# Designing a minibinder for a Microbulbifer hydrogenase maturation protease

A protein surface that mixes hydrocarbon with charge poses a chemical problem: a binder has to cover the oily side chains without cutting the charged ones off from water or a partner. The site studied here, a largely helical patch on a hydrogenase maturation protease from Microbulbifer, was such a surface. All structures and effects on binding came from computational prediction, and none was measured.

The target sequence: MTASAIISLGSRYRGDDAVGPHILDSLRAQRLSLPCCIENGGDMPQLLEDWKDRRVTLLDAVMSAEHPPGTVLRLNGLTEEVPPSLCKTSSHGLNLGEALGLARILDRLPRQLSVYAVCGCKFDIGAPLSETVRAAADRITQELLTQLAMEEGGSSCMSNR

The starting minibinder, 81 residues long: DDDDEDEEERRRRRKFRIYEAIARAILNRVTRRRLTAEELRRLMRLVRLFRDAARQLIEDEEDREEFDELIRELFRRLRQQ

Predicted complex (target, then binder):
């Protein structure tokens, strides 16, 4: 069985960039058993290590001129082309598209990569999560809880086996 | 306290080793197979960005010098493609 991880790329203290950390906090508050949760913070070389040999859900915030704040972009990071909005979010000189390109060259892609990118509007240090982004985060949290419950149904052996 | 400082230092050294391992993997990959011109351009850009990010994380002078030499060799090999 391939281990799972939920990885957030955003900064906890920069407004809507905290959407990933917010989702992780919400999951932790609602479940005692979670896959590995990693707050990566946008360190793309570290990301290649964080996602090694794992089934990964990646949580990120983006700025987008094409979509209103709160819009959730969902993609399979291994089979779909990474949109330009995700190519602008790196805090350390590499963006997600570049990290994926490097990972492909090095044969270091994760086993699965599901990307949730929330379009934000306020990224100032110390700003709170905006209401529309928080609502999107809550929807993603519920989606992930449902997925985790479905996966654990088979492994919650006392009741099913 | 000392446990907090030791943990921070251990974390930074773990990050350095990850960056070093990635740089060595790139070097190994370039010596094994030719790259297309576009792949080479992309990889040279990525290596420069990777170098700059990694140097900010390396605090030990010996580790920094070692990493710099590895990066210089990597660029030398990339230019020879």
């Amino acid at each position: 069985m391939t281990a799972s991880a939920i990885i957030s790329l955003g900064s906890r203290y920069r407004g809507d960039d905290a959407v990933g950390p917010h989702i992780l906090d919400s999951l932790r508050a609602q479940r005692l058993s979670l896959p590995c949760c990693i707050e990566n913070g946008g360190d793309m070389p570290q990301l290649l290590e964080d996602w090694k040999d794992r089934r990964v859900t990646l949580l990120d915030a983006v700025m987008s001129a094409e979509h209103p704040p709160g819009t959730v972009l969902r993609l399979n990071g291994l089979t779909e082309e990474v949109p330009p909005s995700l190519c602008k979010t790196s805090s350390h000189g590499l963006n997600l598209g570049e990290a994926l390109g490097l990972a492909r060259i090095l044969d270091r892609l994760p086993r699965q990569l599901s990307v949730y990118a929330v379009c934000g509007c306020k990224f100032d240090i110390g700003a709170p999560l905006s209401e529309t982004v928080r609502a999107a985060a809550d929807r993603i949290t519920q989606e992930l809880l449902t997925q985790l419950a479905m996966e654990e149904g088979g492994s919650s052996c006392m009741s099913n086996r | 306290d000392d446990d907090d400082e030791d943990e921070e230092e251990r974390r930074r050294r773990r990050k350095f080793r990850i960056y070093e391992a990635i740089a060595r993997a790139i070097l190994n990959r370039v010596t094994r197979r030719r790259l297309t011109a576009e792949e080479l351009r992309r990889l040279m850009r990525l290596v420069r960005l990777f170098r700059d990010a990694a140097r900010q994380l390396i605090e030990d002078e010996e580790d920094r010098e070692e990493f710099d030499e590895l990066i210089r060799e990597l660029f030398r090999r990339l230019r020879q493609q």

Two binder helices faced the site. Each design made a substitution in the binder and was compared with the parent, meaning the best design up to that point.

## 1. Y19H

Incorporating Y19H was predicted to reduce affinity. On the binder's first helix, Y19 had hydrogen-bonded to target D43 and rested against target P45. Histidine gave no reliable binding geometry, perhaps because its shorter side chain could not serve both partners.

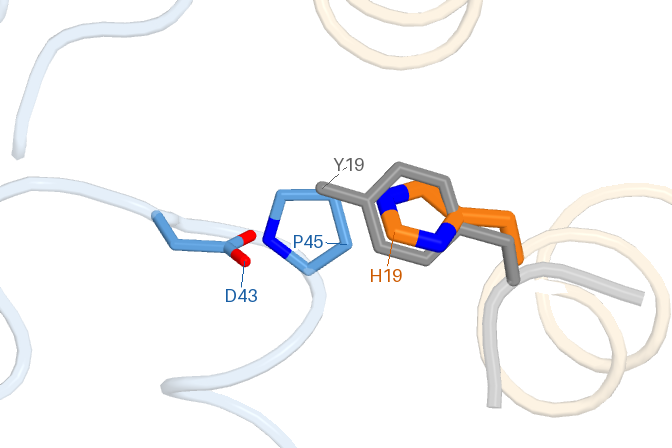
Y19H near target D43 and P45, with the old side chain gray, the new one orange and target residues blue. These views use one predicted model apiece and draw its polar contacts as dashes; the description keeps to bonds found in a majority of the models.

## 2. A53R

A53R, on the second helix, was classed as affinity-reducing in the prediction. Alanine had only grazed target H92, whereas arginine lay against it, and binder R29 picked up target L106. These added contacts did not explain the loss.

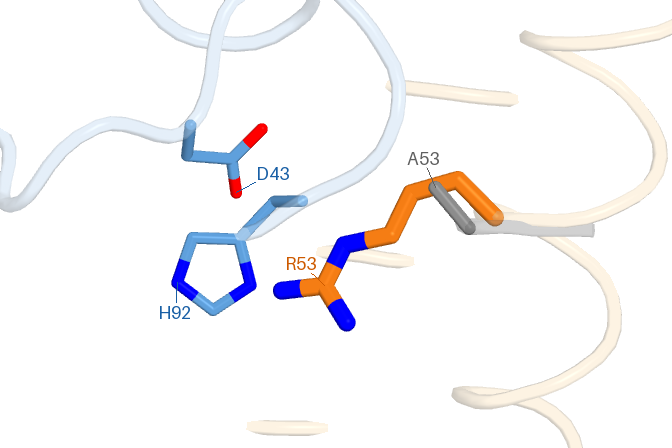
A53R with target D43 and H92.

## 3. I22Y

The computed verdict on I22Y was reduced binding. I22, on the first helix, had nestled against target P45 and L48. With tyrosine the binder could not be placed with confidence, suggesting that a large polar ring fitted this hydrophobic spot poorly.

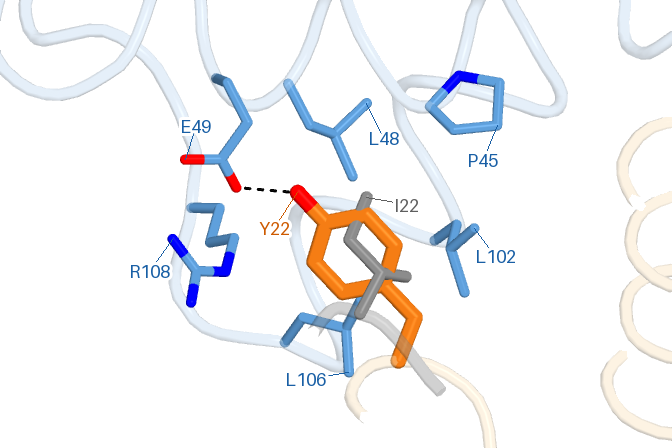
I22Y with target P45, L48, E49, L102, L106 and R108.

## 4. I18R

When the I18R variant was examined for binding, the modelled result was a loss relative to the parent. I18, on the first helix, had leaned on target E49. Arginine might have paired with that acid, but no trustworthy complex emerged. A nearby opposite charge was apparently not enough.

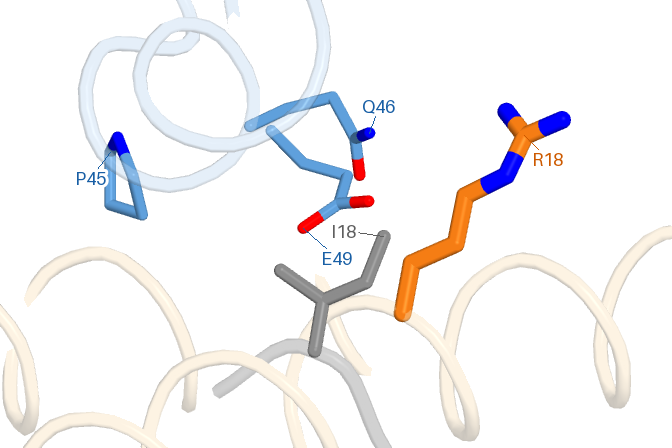
I18R with target P45, Q46 and E49.

## 5. K15L

K15L left predicted affinity diminished versus the parent. The first-helix lysine had formed a salt bridge with target D43. Leucine touched target Q46 instead, while binder R29 gained packing against target I105 and L106. The new contacts probably could not make up for the lost charge pair.

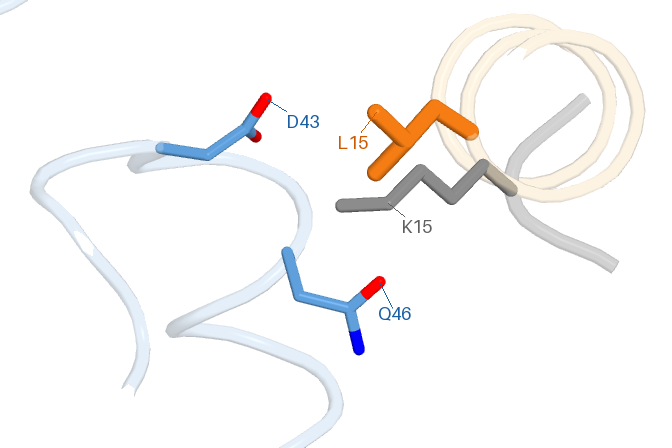
K15L with target D43 and Q46.

## 6. I26Y

Incorporating I26Y was expected to reduce affinity sharply. From the first helix, I26 had pressed against target L102 and L106, a natural match of aliphatic side chains. Tyrosine left the binding mode uncertain, plausibly because its ring and hydroxyl found no room beside those leucines.

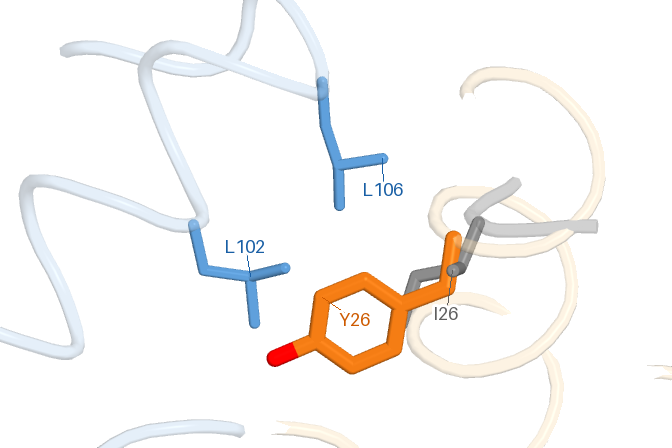
I26Y, laid onto the parent's pose, with target L102 and L106.

## 7. I22A

The prediction marked I22A as affinity-reducing. Alanine removed most of the side chain that had met target P45 and L48, and no dependable arrangement was found. With both a larger and a smaller residue faring worse, position 22 seemed to need a close fit.

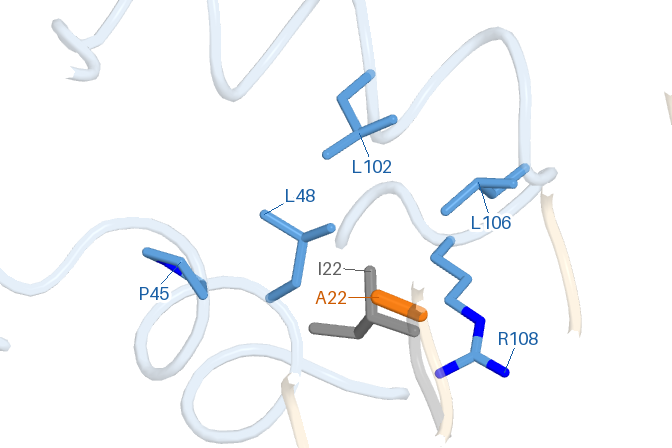
I22A, laid onto the parent's pose, with target P45, L48, L102, L106 and R108.

## 8. I18F

For I18F, the modelled verdict was greatly reduced binding. Phenylalanine kept the hydrophobic character of the isoleucine beside target E49, yet the complex became uncertain, as it had with arginine. Excess size was a plausible common cause.

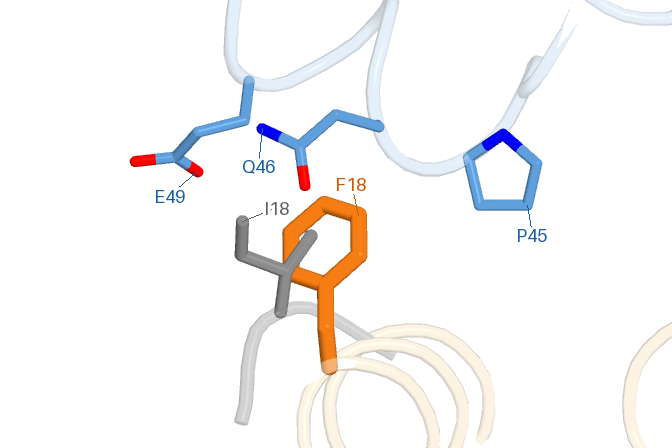
I18F with target P45, Q46 and E49.

## 9. Y19F

Binding was next examined for Y19F, and the prediction was a large loss relative to the parent. Phenylalanine kept the ring that had covered target P45 but lacked the hydroxyl that bonded to target D43. No convincing placement remained, which pointed to that hydrogen bond as an anchor.

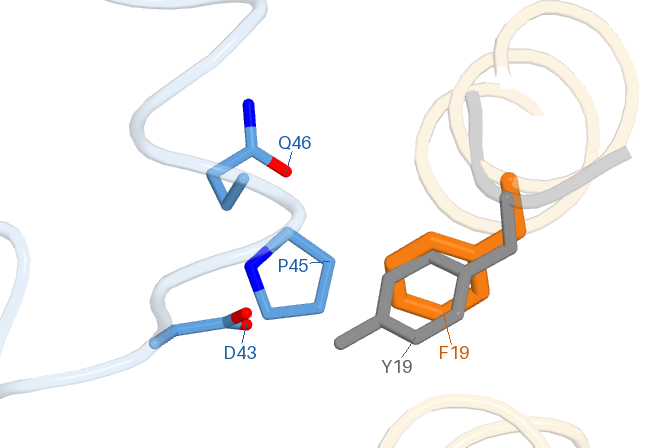
Y19F with target D43, P45 and Q46.

## 10. A25E

With A25E, predicted affinity improved greatly over the parent. The first-helix alanine had touched target L106, and glutamate now formed a salt bridge with R108 in a target loop. Elsewhere, binder R29 paired with target D107, and binder A53 and A54 met target P45. The new charge pair may have settled the whole interface. This design became the parent.

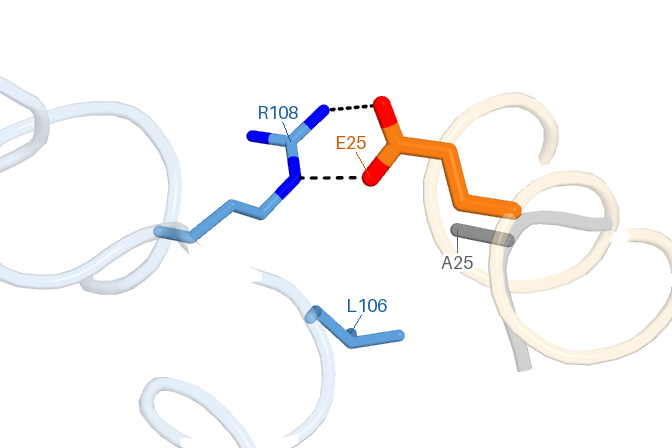
A25E with target L106 and R108.

## 11. Y19F in the A25E parent

Incorporating Y19F here was predicted to reduce affinity steeply. In this parent, Y19 lay against target D43 and P45 and still hydrogen-bonded to the aspartate. Without the hydroxyl, the complex was again unresolved, so E25 apparently could not compensate.

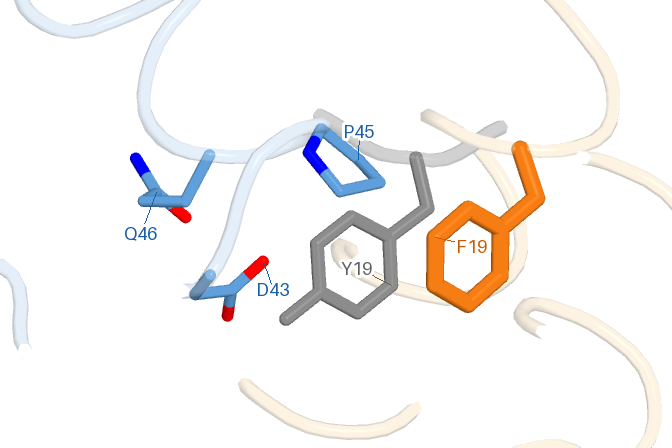
Y19F in the A25E parent, with target D43, P45 and Q46.

## 12. R29D

R29D was annotated as strongly affinity-reducing in the model. This first-helix arginine had hydrogen-bonded to the backbone of target I105, lain along target I105 and L106, and paired with target D107. Aspartate only brushed the two hydrophobic residues, although binder E25 gained packing on target R108. The short acid probably lacked both the reach and the charge for this job.

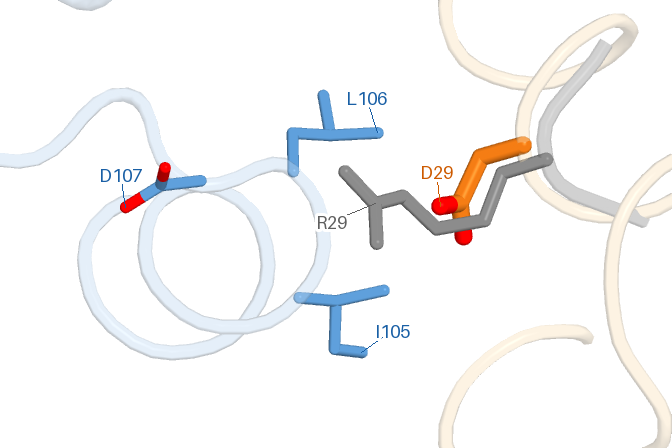
R29D with target I105, L106 and D107.

## 13. I22F

The verdict on I22F was much weaker predicted binding. Isoleucine touched target L48 in this parent, and phenylalanine added target P45, L106 and R108. However, binder I18 lost target E49, binder L49 lost target E98, and binder F50 lost target L102. The ring seemed to win its contacts at the expense of both helices' fit.

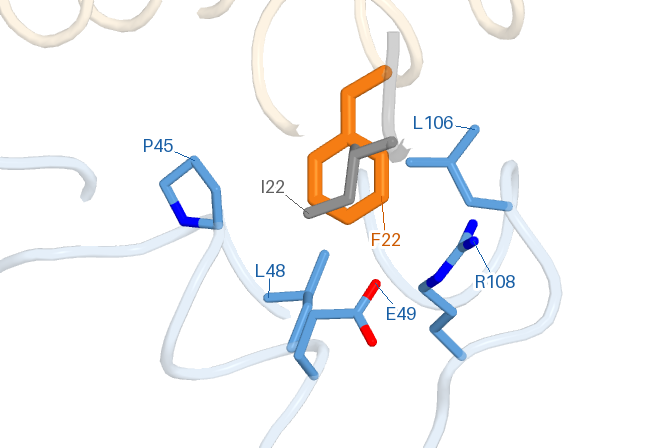
I22F with target P45, L48, E49, L106 and R108.

## 14. L43E

Examining the L43E variant gave a large computed loss of binding relative to the parent. L43, on the second helix, had covered target I105. Glutamate yielded no credible complex, probably because it put a charge against a hydrophobic surface.

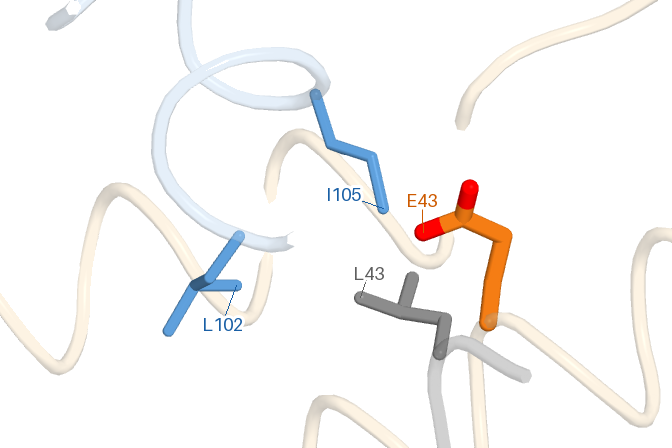
L43E, laid onto the parent's pose, with target L102 and I105.

## 15. R42L

R42L improved modelled affinity over the parent. The second-helix arginine had made no lasting contact, while leucine settled against target E98 and G101. Glycine leaves a helix surface exposed, and leucine plausibly covered it well.

The interface also shifted. Binder K15 gained packing on target D43, and binder I18 on target P45 and Q46. Binder R29 lost its salt bridge to target D107, and binder L49 and A53 left target E98 and P45, respectively. A25E/R42L became the parent.

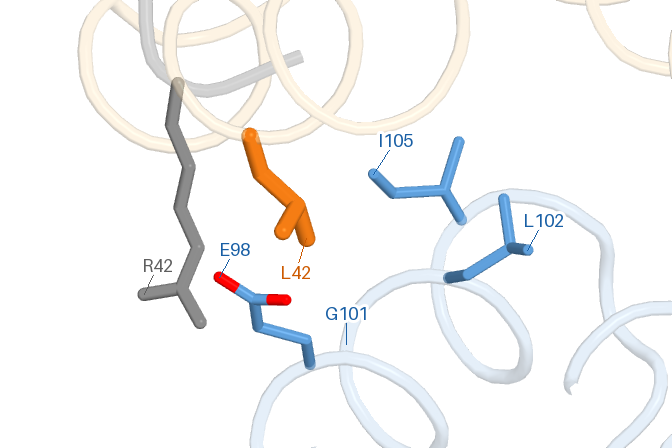
R42L, with the old binder laid onto the new pose, beside target E98, G101, L102 and I105.

## 16. A21R

Incorporating A21R was predicted to leave affinity about the same. The first-helix alanine had no consistent partner, and arginine formed a salt bridge with target E49. The pair may have repaid only the cost of shedding water and immobilizing a flexible side chain. The substitution was not carried forward.

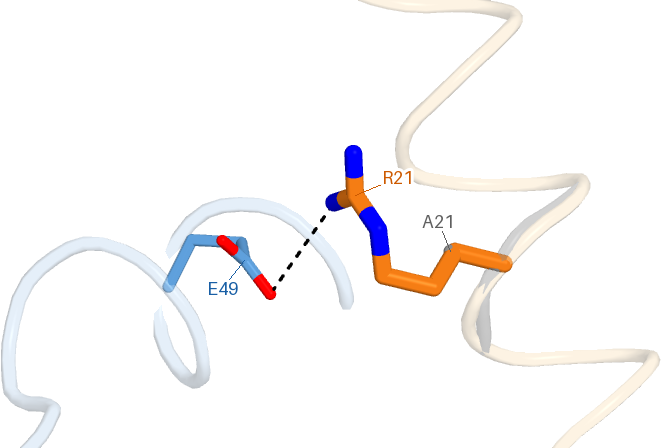
A21R with target E49.

## 17. R45Y

The computed annotation for R45Y was affinity-reducing. On the second helix, R45 had formed a salt bridge with target E98. Tyrosine merely rested against that glutamate, and binder I22 lost touch with target L106. Packing appeared to be a poor replacement for the complementary charge.

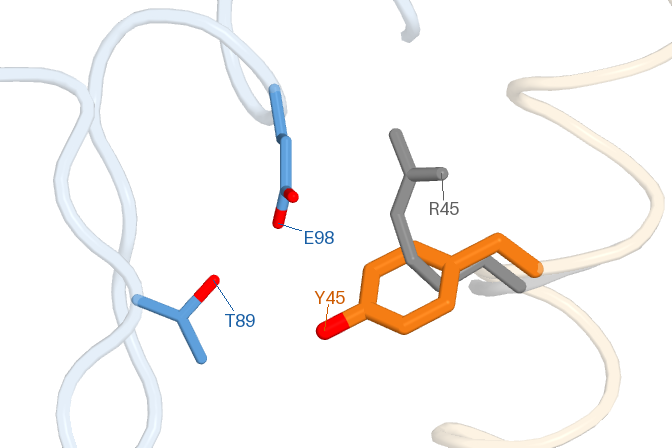
R45Y with target T89 and E98.

## 18. I18V

The predicted verdict on I18V was essentially unchanged binding. Valine kept isoleucine's contacts with target P45 and Q46 and added target E49, while binder K15 lost its packing on target D43. Unlike the bulkier residues tried in the starting design, a compact branched side chain seemed to fit. The parent was retained.

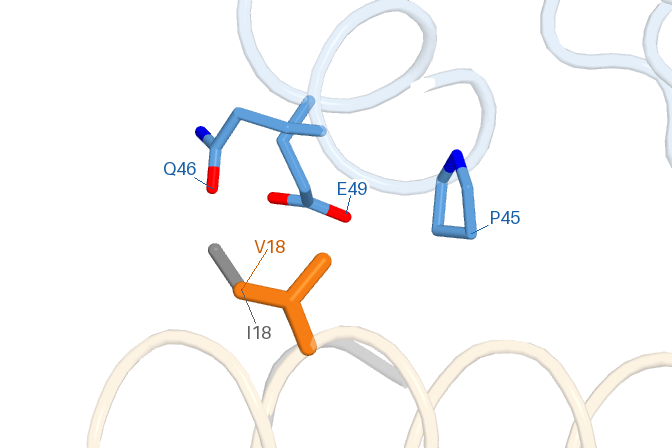
I18V with target P45, Q46 and E49.

## What this target wants from a binder

The best design overall was A25E/R42L, which had a confidently modelled interface and was predicted to bind far better than the start.

Its sequence: DDDDEDEEERRRRRKFRIYEAIAREILNRVTRRRLTAEELRLLMRLVRLFRDAARQLIEDEEDREEFDELIRELFRRLRQQ

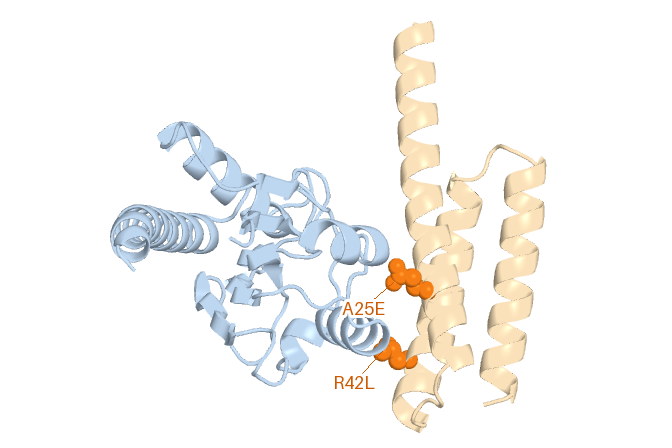
The final complex, with the target pale blue, the binder pale orange and the side chains that differ from the start as orange spheres.

The predictions favored aliphatic side chains of matched size over the target's hydrophobic surface. On the binder's first helix, that meant isoleucine or valine at 18 and isoleucine at 22 and 26, spanning target P45, L102 and L106. On the second, it meant leucine at 42 over target G101 and at 43 against target I105. Binder L46 and F50 both met target M44 and L102, though neither was varied.

Around this core, the predictions favored specific polar partners: binder K15 and the Y19 hydroxyl for target D43, binder E25 for target R108, and binder R45 for target E98. Binder R29 supplied a long hydrogen-bond donor for the backbone of target I105.

They disfavored aromatic rings at binder positions 18, 22 and 26, alanine at 22, arginine at 18 and 53, acids at 29 and 43, and the loss of those polar partners. Extra contacts, even a new salt bridge, did not by themselves ensure better predicted binding.